# Fitting a helical minibinder to the KH-like domain of Der

The surface our binder covers is a stretch of β-sheet, together with the loops and helix along its edges. It mixes aromatic and small nonpolar side chains with arginines and lysines, and it belongs to the KH-like domain of the GTPase Der from Parasynechococcus marenigrum.

Here is the target: RRVSTSVVNEVLKEALSWRSPPTTRGGRQGRLYYGTQVASRPPSFTLFVNDPKLFGDTYRRYVERQIREGLGFDGTPVKLYWRGKQ

And here is our starting binder, with 66 residues and three helices: MKPIEEMTDEELEAWVERIVDKFARDPDARAGIRADAGPEGFEAALQRMIEAMREAIREAYREARQ

Here is the predicted structure of the unmutated complex.
Amino acid sequence: RRVSTSVVNEVLKEALSWRSPPTTRGGRQGRLYYGTQVASRPPSFTLFVNDPKLFGDTYRRYVERQIREGLGFDGTPVKLYWRGKQ
Amino acid sequence: MKPIEEMTDEELEAWVERIVDKFARDPDARAGIRADAGPEGFEAALQRMIEAMREAIREAYREARQ
Repeated sequence: RRVSTSVVNEVLKEALSWRSPPTTRGGRQGRLYYGTQVASRPPSFTLFVNDPKLFGDTYRRYVERQIREGLGFDGTPVKLYWRGKQ
Repeated sequence: MKPIEEMTDEELEAWVERIVDKFARDPDARAGIRADAGPEGFEAALQRMIEAMREAIREAYREARQ
């Protein structure tokens, strides 16, 4: 099943509005710029961020849950690829 | 619309360019890049991020097909 990039980004923006990425001690905060689906079996998404290291495991699982629930993939494993400058 | 995994290389490249174009026009994405790079660095940072996005999408796509 393929989902449009606009819908993916709507779900991502809503997820970030409810729970912002954590800010490090140095004041750096994770920023998610954009997301898109890159595969269907299993549904896989690339999330383009400023720095993947700013997104810890707990936050990545939160986003994964929001994607699964918000895009209607309940009961289906989804894969998220976190990509950035590093 | 065909599954992402069944795209030819040419179809993938066209799709990547459409995604990059939508990204480059997205006000929230632009605002985030501007906040990180500052006003003087914005255009250079945007172009670097566009290229990084192309590479990241292509890499993820190839990996998903293995």

Every structure and effect we discuss is a computational prediction, judged at the interface, and none is measured. Each step makes paired replacements in the template, the best design so far, so we can rarely credit either one alone.

## I19T and F23M

We begin in the binder's first helix with I19T and F23M, which give a better predicted binder. Threonine rests against target T36, as isoleucine did, and methionine takes over the ring's contact with target Y34. Farther away, binder D36 settles against target R31 and Y33. Perhaps the smaller or more flexible side chains ease the fit, although the unchanged local partners tell us little. This becomes the template.

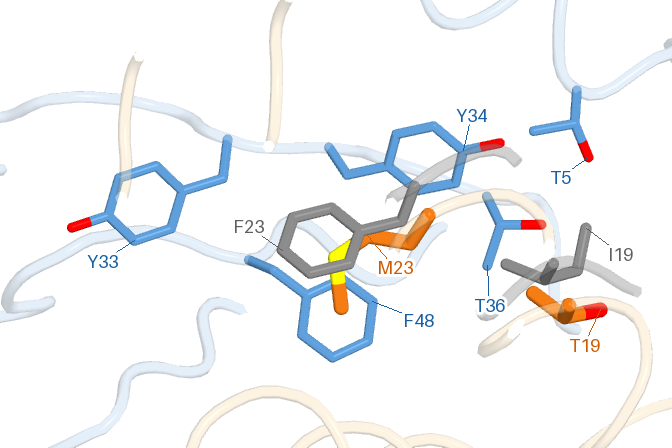
I19T and F23M near target Y34 and T36, with old side chains gray, new ones orange and target residues blue. Here and below, any dashes link polar atoms that lie close in one sampled model; the text goes by what most predictions agree on, which may be fewer bonds.

## I4P and E5Q

I4P and E5Q, in the binder's opening loop, make a poorer predicted binder. I4 lies across target Q37, V38 and A39, whereas proline only grazes the latter two. E5 hydrogen-bonds to the backbone of target S40 and R41, but glutamine finds no lasting partner. The loop appears to lose its grip, and we keep the template.

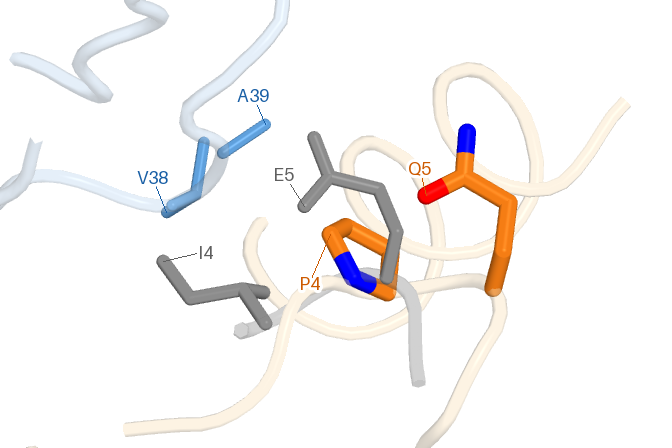
I4P and E5Q beside target V38 and A39, with the old binder superimposed on the new pose.

## K22W and G32F

With K22W in the first helix and G32F in the second, we get a much poorer predicted binder. The original residues only brush the target, K22 at Y34 and G32 at R31 and Y33. The variant cannot be placed reliably, so crowding by the rings is only a guess.

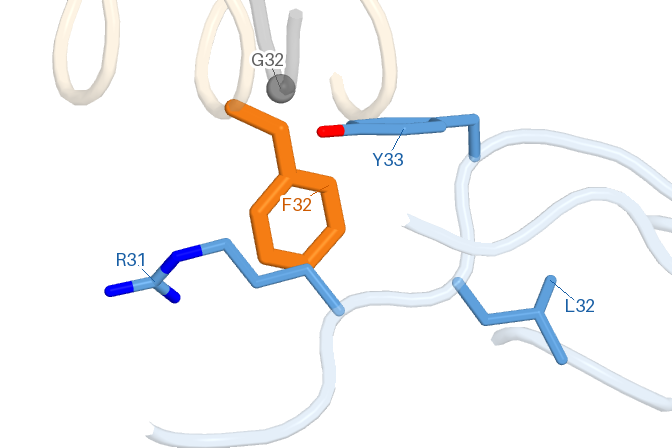
G32F beside target R31, L32 and Y33.

## I33R and M49L

Next come I33R in the second helix and M49L in the third, and the result is a far poorer predicted binder. In the template, both residues touch target Y33, and M49 also reaches target F48 and K85. We have no trustworthy new pose, but a charge or an altered shape could disrupt this largely nonpolar packing.

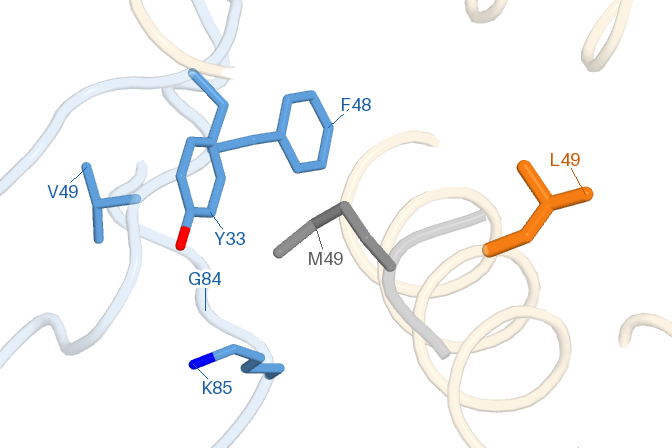
M49L near target Y33, F48 and K85, with the variant superimposed on the template's pose.

## A29W and I33M

A29W and I33M, both in the second helix, yield a much poorer predicted binder. Binder A29 sits against target Y34, and I33 against target Y33. The variant's docking is uncertain, though tryptophan may be too large for a spot that alanine already fills.

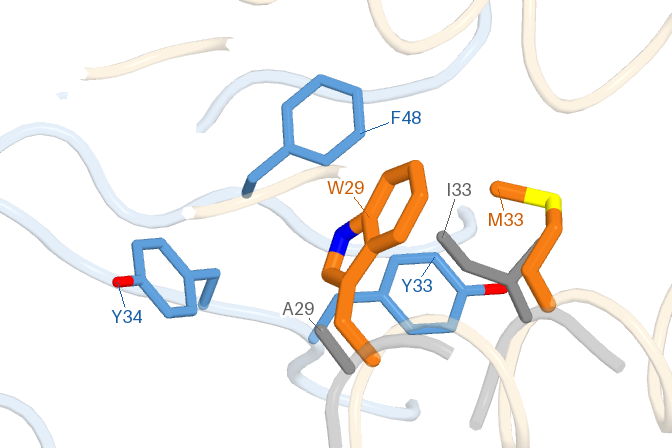
A29W and I33M near target Y33, Y34 and F48.

## D26F and A64P

The design carrying D26F, in the loop after the first helix, and A64P, late in the third, is a poorer predicted binder. Phenylalanine keeps the aspartate's contact with target Y34 and adds N9, but it removes a negative charge near target K13. Proline loses alanine's faint touch on target A39 and may distort the helix. Binder E5 also gives up its hydrogen bond to target R41.

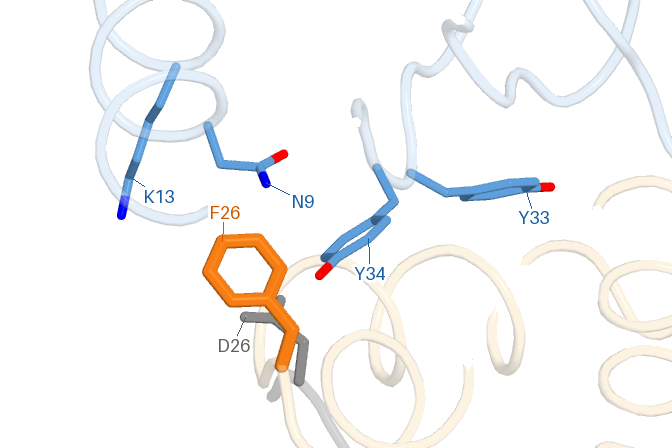
D26F among target N9, K13, Y33 and Y34.

## E6Y and D36F

Now take E6Y in the opening loop and D36F in the second helix: a far poorer predicted binder. E6 hardly reaches target R41, but D36 forms a salt bridge with target R31 and a hydrogen bond with target Y33. Phenylalanine can make neither, a plausible cause, although the variant's position is unresolved.

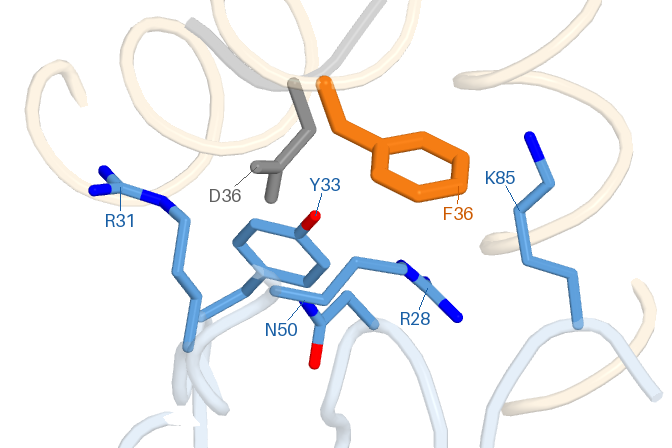
D36F near target R28, R31, Y33 and N50.

## D36Y and I57V

Pairing D36Y with I57V, in the third helix, gives a much poorer predicted binder. I57 has only glancing contact with target T36 and V38, and no dependable pose shows what valine does. Tyrosine offers a hydroxyl but no charge for target R31. Both aromatic variants suggest that this basic neighborhood prefers a small acid.

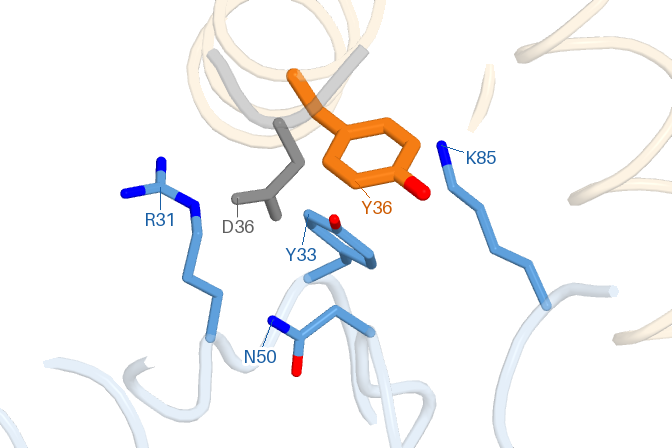
D36Y near target R31, Y33 and N50.

## M53R and Y61W

M53R and Y61W, both in the third helix, produce a far poorer predicted binder. M53 nestles against target Y34 and F48, while Y61 just skims target V38. The complex cannot be modelled with confidence, but burying arginine's charge in methionine's place would probably be costly.

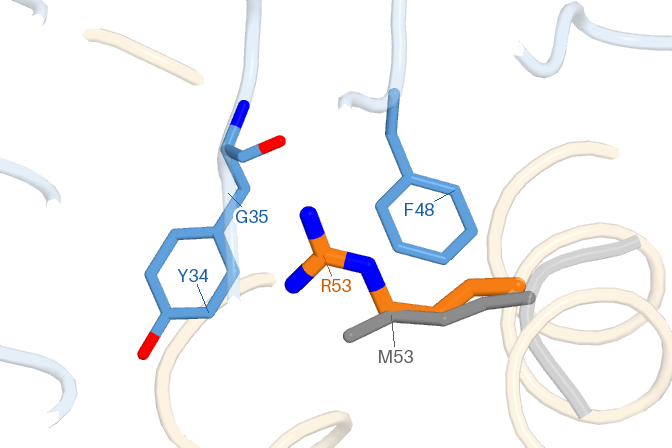
M53R beside target Y34, G35 and F48.

## R48E and A52I

Staying in the third helix, R48E and A52I make a much better predicted binder. The binder's arginine has no steady partner, whereas glutamate forms a salt bridge with target K85. Alanine scarcely reaches target F48 and G84; isoleucine presses against both, and against target R83. Matching a charge and filling a gap probably both help.

Elsewhere, binder A29 meets target Y33, and binder D36 trades its bonds to target R31 and Y33 for a salt bridge with R28 and a hydrogen bond with N50. We adopt this as the template.

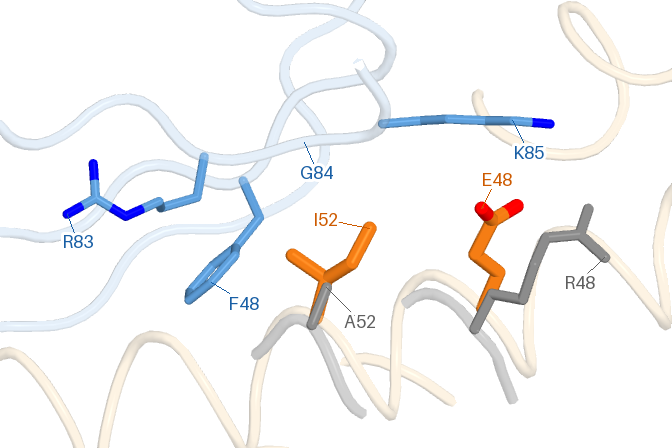
R48E and A52I beside target F48, R83, G84 and K85.

## I33V and A60R

I33V in the second helix and A60R in the third leave us with a comparable predicted binder. Valine preserves the contact with target Y33, so this position seems to accept a shorter branched side chain. Arginine keeps alanine's contact with target V38 and adds Y81, while binder E55 and E59 form salt bridges with target R83. These additions bring no net gain, and the template stays.

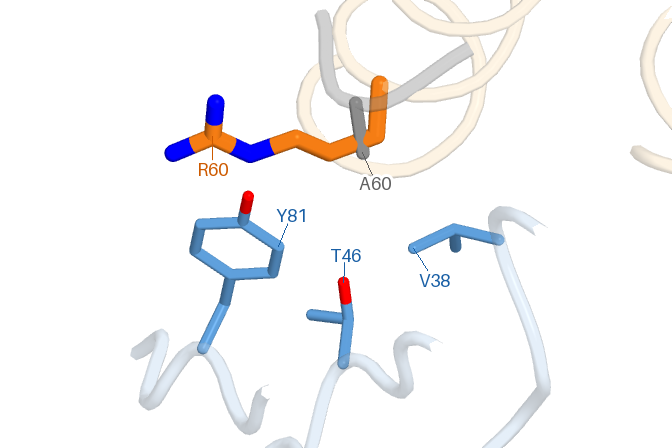
A60R near target V38, T46 and Y81.

## I4L and K22I

From I4L in the opening loop and K22I in the first helix comes a poorer predicted binder. I4 spans target R2, Q37, V38 and A39, but leucine keeps only V38. The new I22 sits more firmly on target Y34 than lysine does. However, binder E5 loses its hydrogen bond to target S40, and binder T19 and D26 slip off target T36 and Y34. Those losses seem to outweigh the gains.

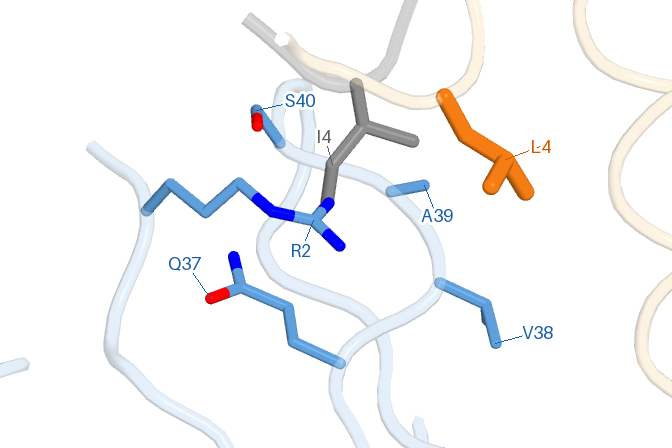
I4L near target R2, Q37, V38 and A39.

## W15F and K22M

A better predicted binder emerges from W15F and K22M, both in the first helix. Tryptophan is only loosely in touch with target R2, T36 and Q37, while phenylalanine settles against R2. Methionine turns lysine's slight contact with target Y34 into a firm one and reaches T5 and S6 in the target's helix. An uncharged, flexible chain may fit here more readily than branched isoleucine or bulky tryptophan. Both replacements enter the template.

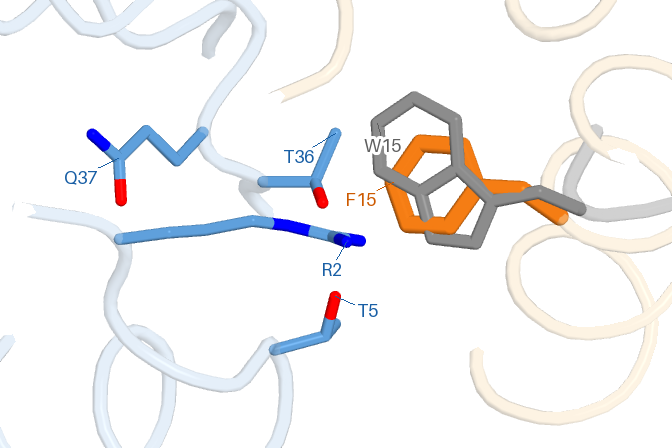
W15F near target R2, T5, T36 and Q37.

## E5Y and E59H

E5Y in the opening loop, with E59H in the third helix, is a poorer predicted binder. Tyrosine loses glutamate's contact with target A39 and its hydrogen bond to the S40 backbone, and binder M22 lets go of target S6. Histidine, like the glutamate it replaces, only brushes target R83. As with glutamine earlier, the loop seems to miss its carboxylate.

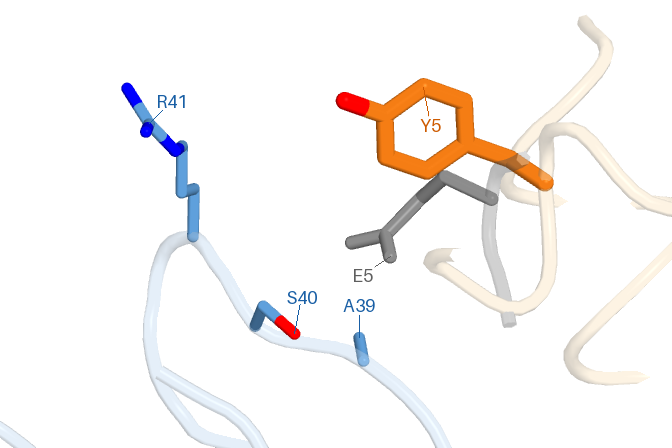
E5Y near target A39, S40 and R41.

## I4F and A60G

With I4F in the opening loop and A60G in the third helix, we have neither a better nor a poorer predicted binder. Phenylalanine retains target V38 and A39, adds R2 and Q37, and hydrogen-bonds to target S40 through its backbone. Glycine weakens alanine's contact with target V38, and binder I52 leaves target R83. Gains and losses may cancel, and we keep the template.

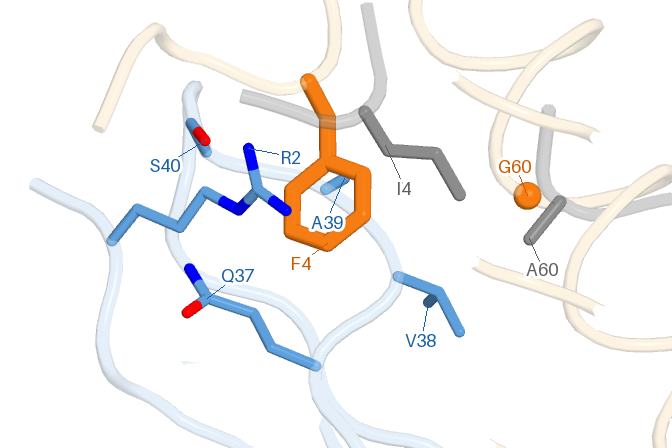
I4F and A60G near target R2, Q37, V38, A39 and S40.

## G32A and E59R

G32A in the second helix and E59R in the third give an equally good predicted binder. Alanine's methyl meets target R31 and Y33, which glycine hardly touches. Arginine, though, puts a positive charge beside target R83, where glutamate lay in loose contact, and binder I52 again leaves R83. Repulsion may offset the closer fit, so the template stands.

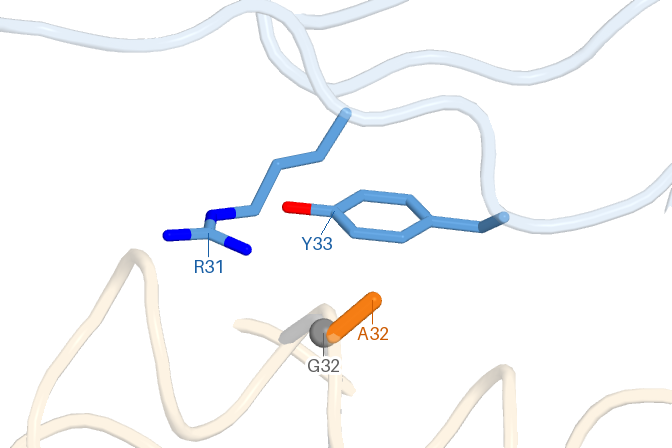
G32A beside target R31 and Y33.

## What this target wants

Our best design carries W15F, I19T, K22M, F23M, R48E and A52I. It is a much better predicted binder than the start, with a confidently modelled interface.

Its sequence is: MKPIEEMTDEELEAFVERTVDMMARDPDARAGIRADAGPEGFEAALQEMIEIMREAIREAYREARQ

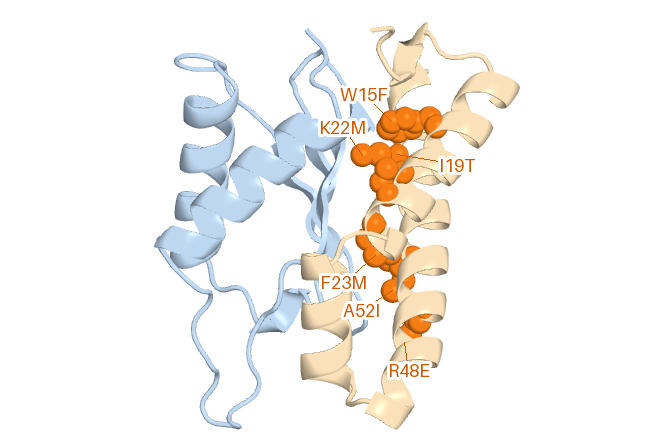
The whole final complex, with the target pale blue, the binder pale orange and side chains that differ from the start as orange spheres.

The predictions favor nonpolar side chains over the target's Y33, Y34 and F48, supplied by binder M22, M23, A29, I33, M49, I52 and M53. Nearby, binder F15 covers target R2, and T19 and I57 cover target T36. Around this center they favor acids facing the target's basic residues: D26 and D28 at K13, D36 at R28 or R31, and E48 at K85.

The binder's opening loop does best with glutamate at position 5, bonded to the target's backbone, and isoleucine or phenylalanine at position 4, over target V38 and A39. Binder position 60 appears tolerant.

Remembering that every replacement came with a partner, the predictions argue against large rings at binder positions 29, 32 and 36, arginine at 33 or 53, and giving up the acids at 5, 26 and 36. They favor filling modest gaps and pairing charges while preserving the contacts already in place.